Biochemist: An aspartate on a helix of the target, a DUF3010 family protein, meets a tyrosine from an 81-residue minibinder.

The target sequence: MKTIGIQIKSTEAIMVVLEKDAAGNITQTNESAKFGIDDPTKPNQVRQFRDQINAAFDSIGAARIGIVARNANGKGDRAPSPISFKLEGIIQLYDKVDLEQVWKQTTLAYFKKNAKTGSAKNKYQDDAYDVAYYLISQ

The starting binder: GEGEEEEEEEAEEEYRKELIALVSVLYDLAKSPEQKRELMRVLIREAFEARAVLDAKNDYSAEALEEAKDRIVAKAREVVQ

Here is the predicted structure of the unmutated complex.
Amino acid sequence: MKTIGIQIKSTEAIMVVLEKDAAGNITQTNESAKFGIDDPTKPNQVRQFRDQINAAFDSIGAARIGIVARNANGKGDRAPSPISFKLEGIIQLYDKVDLEQVWKQTTLAYFKKNAKTGSAKNKYQDDAYDVAYYLISQ
Amino acid sequence: GEGEEEEEEEAEEEYRKELIALVSVLYDLAKSPEQKRELMRVLIREAFEARAVLDAKNDYSAEALEEAKDRIVAKAREVVQ
């Protein structure tokens, strides 16, 4: 069984895939990727992003797909850009598996009580990894 | 060591940037929505297969990544011919 975790930073979607075997071991697959748009005002690039995401999700065949939830009305230096919500909306168009919103507070609370047996291959994947791990543990 | 890991991380970032640029060109050349979707399916499949080979060999050198990129692009070009 596989799950996908996604975090959007600026104009890039960071994707991590986890797999749980029959023994319950959870490992990160080699299907990790970053997808992005160079110019989100260009319709052809928006369509390219959609087609890439759909192709990746179809190839992976995950049972659940989650995204790091974000506050659309956030303030300060860490507030998400409006463009990042455009990418989220495009990803939500995928209709074979619903995109689930997962708050960082939810994963933090869960992992205080339920230890992970591994970590992301790269540090920039940590939050996407935690979403995938949370989902595959449910 | 440390220098090797940093070099491989930089090479992998270059690989992704170059691949994205080439894919965009091919996507624009594809003549129909169906061909564009097929292009992405082939590209994703080949990229995942290439990553599996790199992982199995534990080889993320610039040379290995360049060979992977060339193979992916060659397969993708076949779709839009």

How do they fit together?

Structural biologist: All structures and effects here are computed predictions, not measurements. On the binder's first helix, Y27 hydrogen-bonds to that aspartate, target D51, while S24 and D28 bond to target Q48 and N44. On its second helix, M40, I44 and F48 lie along the target helix running from D51 to I60.

Biochemist: What is the expected effect of R16K with Y27F?

Structural biologist: Binding is expected to fall sharply. Y27 lies against target N44, R47, Q48 and D51, bonding to the backbone as well as to D51. F27 only grazes Q48, K16 leaves target K34, and the binder shifts, losing the S24 and D28 bonds. The missing hydroxyl is a plausible cause, though it isn't tested alone.

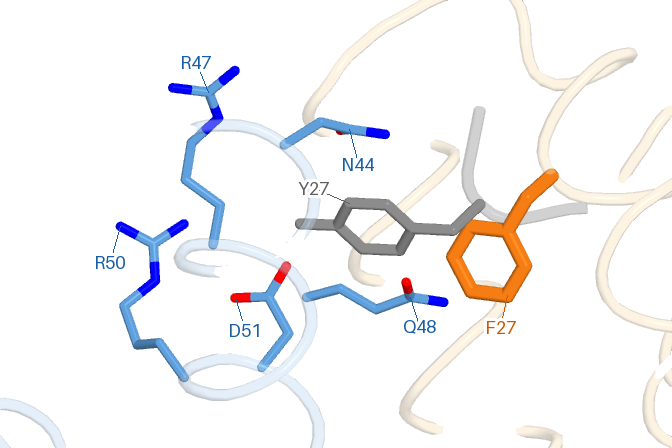
Y27F beside target N44, R47, Q48, R50 and D51, with the old side chain gray, the new one orange and target residues blue. Throughout, dashed lines are the polar contacts of just the one model drawn; the text follows the consensus of the predictions, so the two can differ.

Biochemist: Weaker or stronger with R16H and S24E?

Structural biologist: Neither, by prediction, so the starting design stays. H16 rests on target K34 without arginine's like charge and bonds to target Y124. E24 trades target Q48 for a backbone bond at target D38, whose negative charge is close. Gains and costs may cancel.

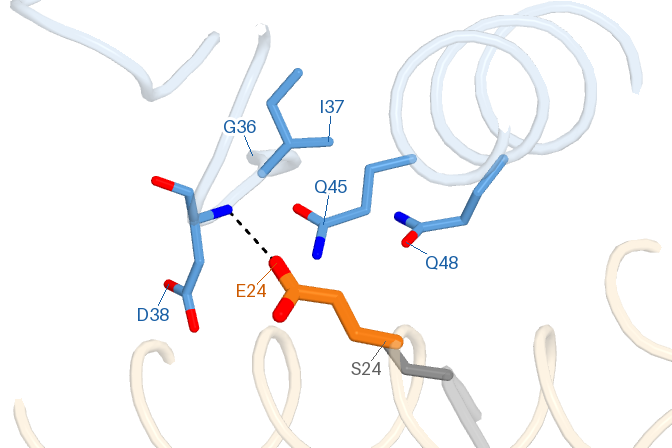
S24E with target G36, I37, D38, Q45 and Q48.

Biochemist: Should Y27Q with A52D leave binding intact, or change it?

Structural biologist: The predicted change is much for the worse. No reliable pose emerges. Glutamine is polar but lacks the ring that Y27 lays against the target, which may matter more than A52's slight touch on target N30.

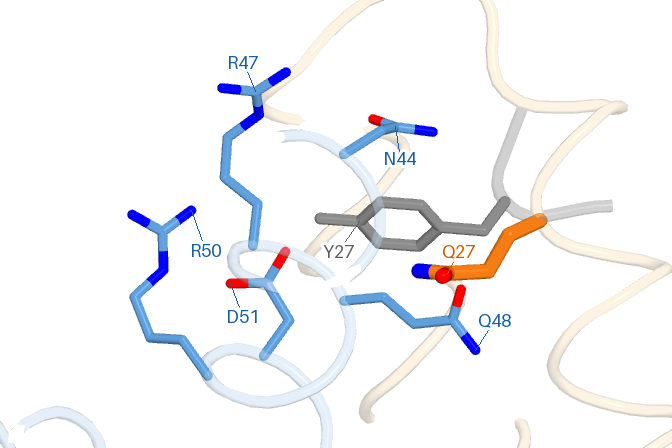
Y27Q overlaid on the earlier pose, with target N44, R47, Q48, R50 and D51.

Biochemist: Do S24D and R51H make the association less stable?

Structural biologist: Yes, it is modelled as less stable. D24 keeps the bond to target Q48, but the shorter H51 hardly reaches target N30, where R51 rested. Binder Y27 also loses its hold on target R47.

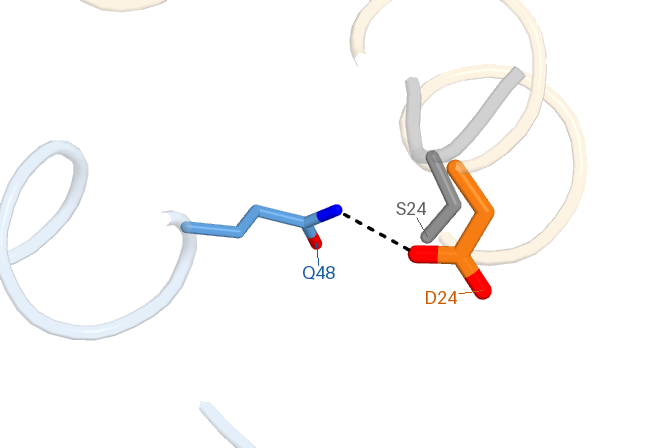
S24D with target Q48.

Biochemist: Is the mutant with D28L and R51E predicted to bind more strongly?

Structural biologist: No, it is predicted to bind far more weakly, and its placement is uncertain. Leucine cannot reproduce D28's hydrogen bond to target N44, and E51 reverses the charge beside target N30.

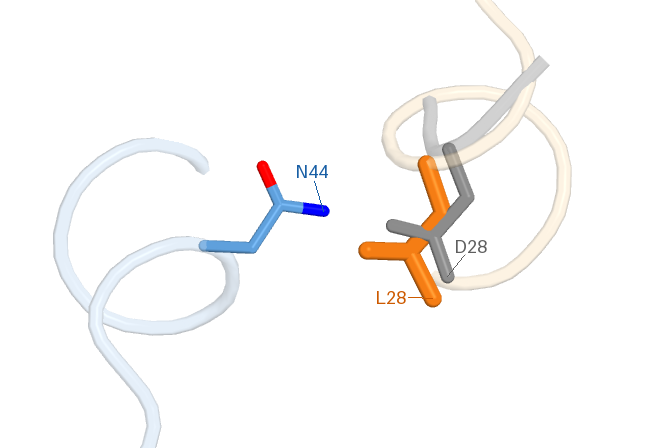
D28L overlaid on the earlier pose, with target N44.

Biochemist: What should Y27F with R51D do to binding?

Structural biologist: It is expected to diminish it greatly. With no dependable pose, I can only infer the costs: the hydroxyl facing target D51 is gone, as is the long side chain reaching target N30.

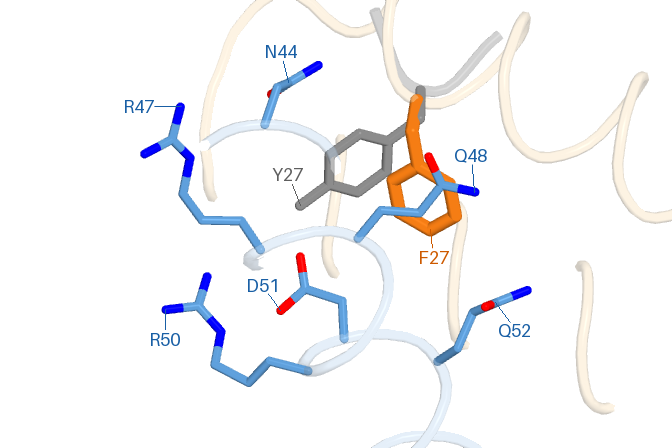
Y27F overlaid on the earlier pose, with target N44, R47, Q48, R50, D51 and Q52.

Biochemist: Is binding weaker or stronger with I44Y and R51H?

Structural biologist: Much weaker, in the prediction. I44 sits against target F35, A55 and A56. The larger Y44 instead reaches target A56, S59 and I60 and bonds to the E31 backbone. Binder F48 loses target I60, suggesting crowding, and H51 finds no lasting partner.

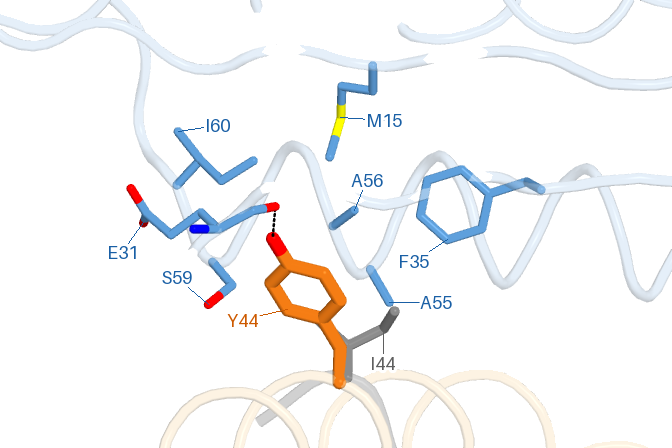
I44Y with target M15, E31, F35, A55, A56, S59 and I60.

Biochemist: Would S24G, R51Y and A52L change binding?

Structural biologist: Yes, computed binding is far worse, with no trustworthy pose. Glycine removes the hydroxyl that bonds to target Q48 and may loosen the helix, while the other mutations put bulky groups by the target's N30 loop.

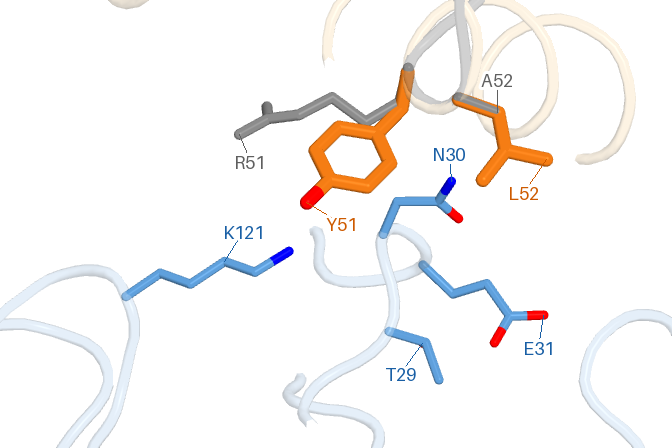
A52L and R51Y overlaid on the earlier pose, with target T29, N30, E31 and K121.

Biochemist: Do D28P and R37E destabilize the complex?

Structural biologist: Yes, predicted stability drops. P28 gives up the bond to target N44, and proline generally suits helices poorly. R37 only brushed target D51, but E37 places a like charge near it, which probably adds repulsion.

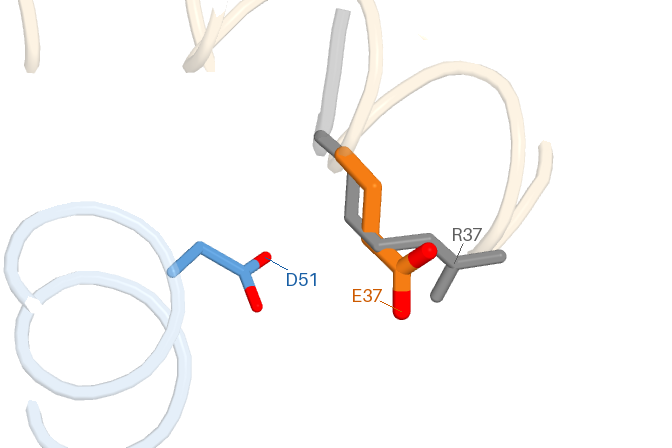
R37E with target D51.

Biochemist: Does the mutant with Y27L, F48Q and R51E look like a stronger binder?

Structural biologist: No, it is modelled as far weaker and cannot be placed reliably. It gives up the Y27 ring, the F48 ring against target E31, S59 and I60, and the arginine at target N30. Any of these could matter.

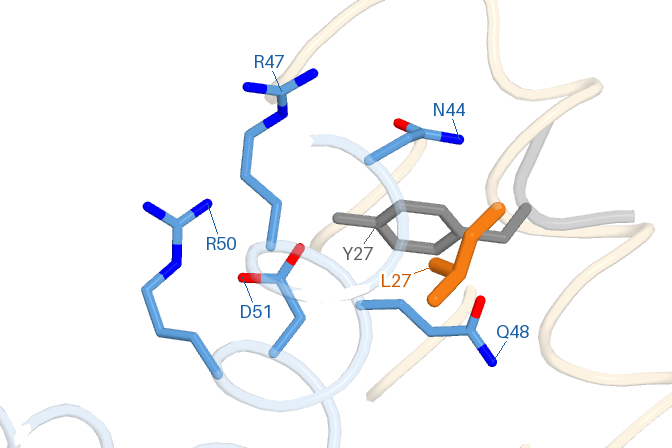
Y27L overlaid on the earlier pose, with target N44, R47, Q48, R50 and D51.

Biochemist: In short, what do you expect from I44V with A52R?

Structural biologist: I expect enhanced binding, and this becomes the best design so far. The smaller V44 keeps target A55 and A56 but leaves F35, while R52, like the alanine, just skims target N30. Binder R16 also moves away from the like charge of target K34. Neither mutation can take sole credit.

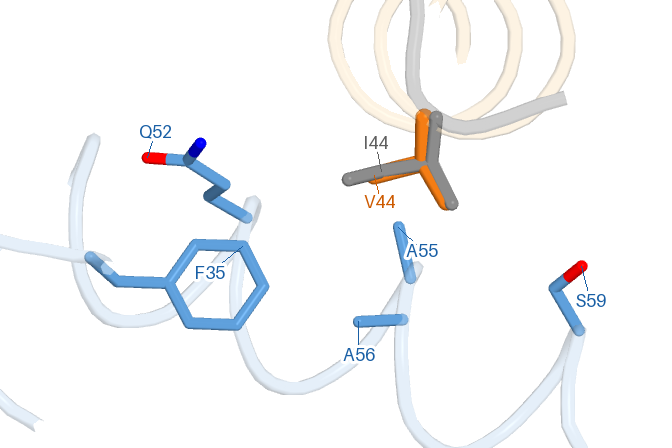
I44V with target F35, Q52, A55, A56 and S59.

Biochemist: On that background, weaker or stronger with I20T, D28Q and K36S?

Structural biologist: Weaker, as computed. Positions 20 and 36 stay marginal, and Q28 bonds to target Q48 as well as N44. However, the binder shifts, and Y27 loses its packing on target N44 and its backbone bond to target R47, which may outweigh the gains.

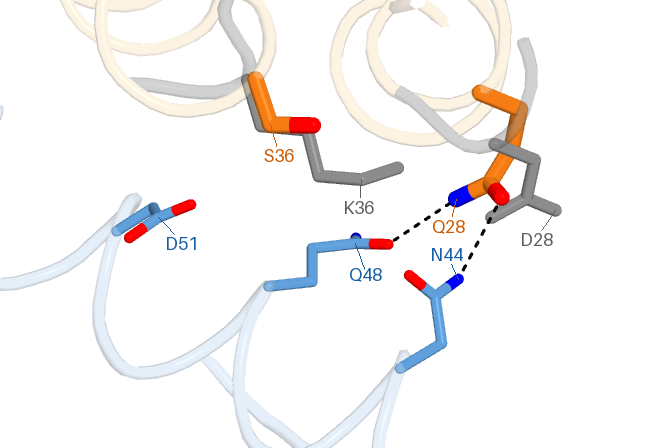
D28Q and K36S with target N44, Q48 and D51, the old binder overlaid on the new pose.

Biochemist: Should E13D with F48D leave binding intact?

Structural biologist: No, it is predicted to become much worse, leaving no clear pose. D48 replaces an aromatic ring with a negative charge where target E31 and I60 lie. The shorter D13 might also miss E13's salt bridge to target K34.

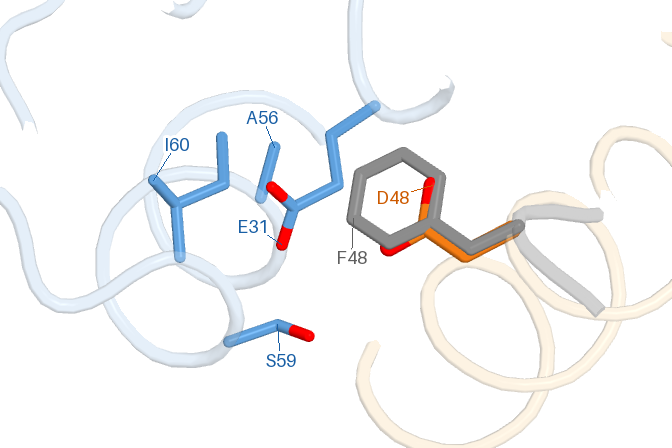
F48D overlaid on the earlier pose, with target E31, A56, S59 and I60.

Biochemist: Is the association less stable with E13T and Y27Q?

Structural biologist: Yes, far less stable in the model, with the arrangement unresolved. Threonine cannot form the salt bridge to target K34, and glutamine probably cannot replace tyrosine's packing around target D51.

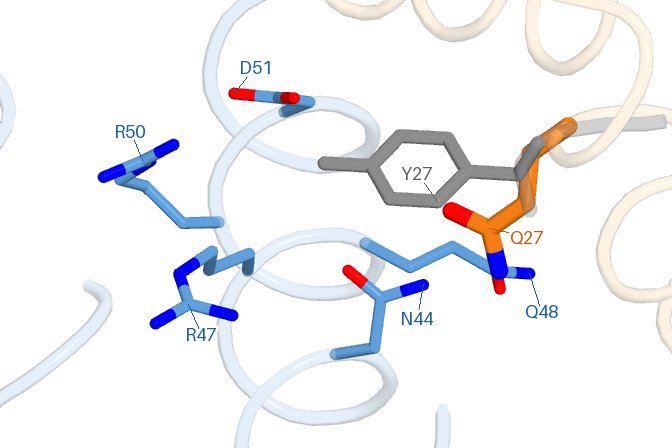
Y27Q overlaid on the earlier pose, with target N44, R47, Q48, R50 and D51.

Biochemist: Are E13G, M40R and V44A predicted to strengthen binding?

Structural biologist: No, predicted binding is much weaker, and no pose is convincing. The charge pairing with target K34 is removed, arginine replaces the methionine lying across target Q48, D51 and Q52, and alanine offers less surface to target A55 and A56.

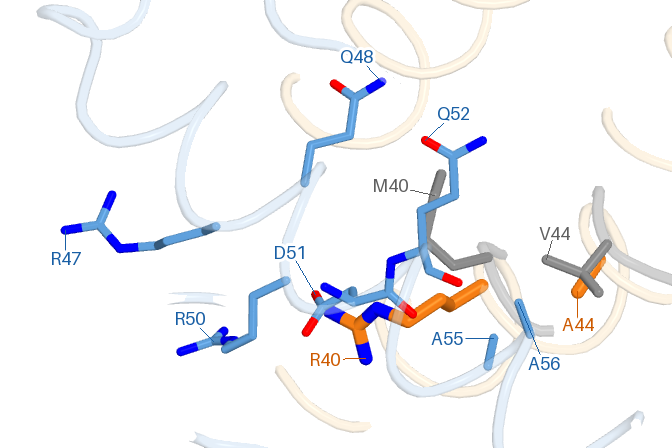
M40R and V44A overlaid on the earlier pose, with target R47, Q48, R50, D51, Q52, A55 and A56.

Biochemist: What effect should Y27M, F48Y and D55G have?

Structural biologist: A large loss of binding is expected, and the new contacts are uncertain. M27 lacks tyrosine's ring and hydroxyl, Y48 adds a polar group near target I60, and glycine may weaken the helix where D55 grazed target N30.

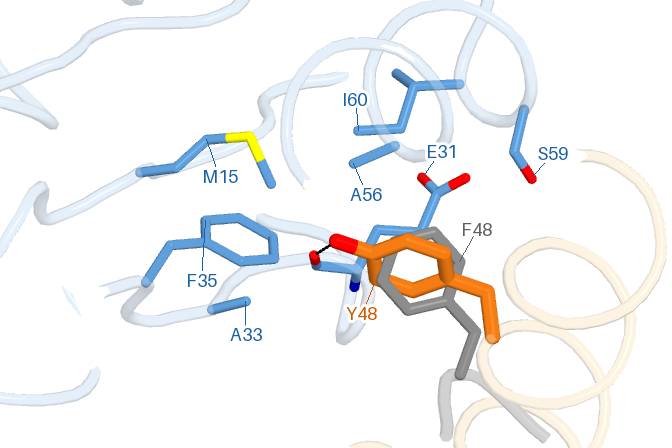
F48Y with target M15, E31, A33, F35, A56, S59 and I60.

Biochemist: Weaker or stronger with L29Q, L43F and E66D?

Structural biologist: Stronger, by prediction, making this the best design so far. Positions 29 and 66 have no persistent target contact before or after, and F43, like leucine, only brushes target Q52. Binder F48 gains target A56 and R16 returns near target K34, but the contacts don't clearly explain the improvement.

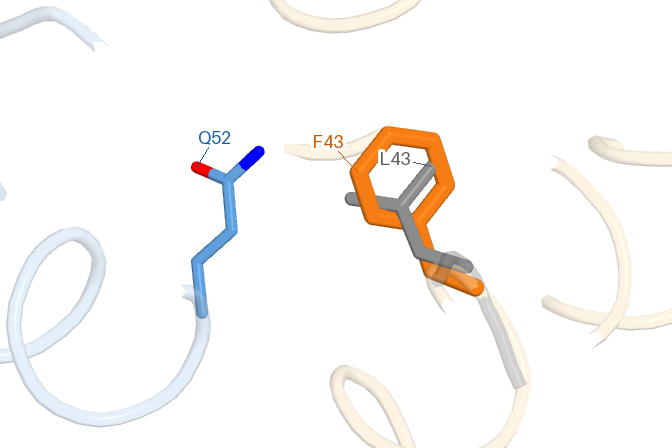
L43F with target Q52.

Biochemist: Does adding S24N and V44M make the association less stable?

Structural biologist: Yes, computed stability falls. N24 keeps the bond to target Q48, and M44 reaches target F35 and Q52 as well as A55 and A56. Yet binder Y27 no longer rests on target R47, so the extra bulk may disturb the fit.

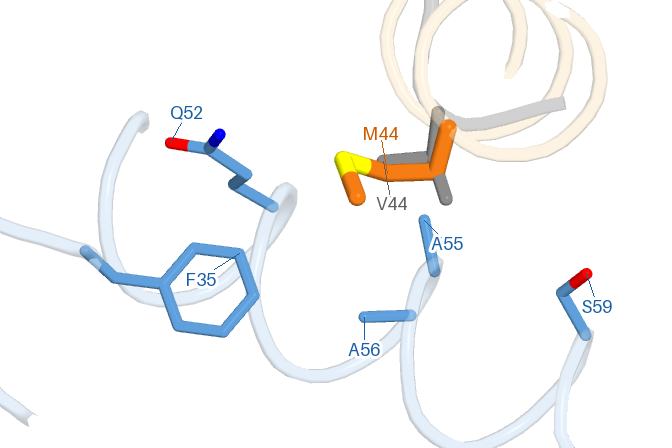
V44M with target F35, Q52, A55, A56 and S59.

Biochemist: Which design is best overall?

Structural biologist: The one carrying L29Q, L43F, I44V, A52R and E66D. It is predicted to bind better than the start, with a confidently modelled interface.

Its sequence: GEGEEEEEEEAEEEYRKELIALVSVLYDQAKSPEQKRELMRVFVREAFEARRVLDAKNDYSAEALDEAKDRIVAKAREVVQ

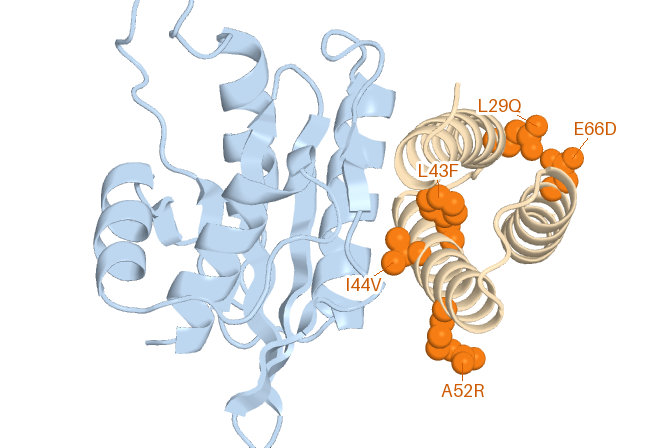
The whole final complex, with the target pale blue, the binder pale orange and side chains that differ from the start as orange spheres.

Biochemist: What does this target want from a binder?

Structural biologist: On the binder's first helix, the predictions favor tyrosine at 27, for packing and for hydrogen bonds to target D51 and the nearby backbone. S24 and D28 support it by bonding to target Q48 and N44, and E13 pairs with target K34. On the second helix, they favor methionine at 40, a compact hydrophobic residue such as valine at 44 over target A55 and A56, phenylalanine at 48 against target S59 and I60, and arginine at 51 by target N30.

They disfavor mutants that replace Y27, F48 or R51, put tyrosine, methionine or alanine at 44, or bring an acid at 37 near target D51. Because the mutations always come in combination, each single-position preference is an inference.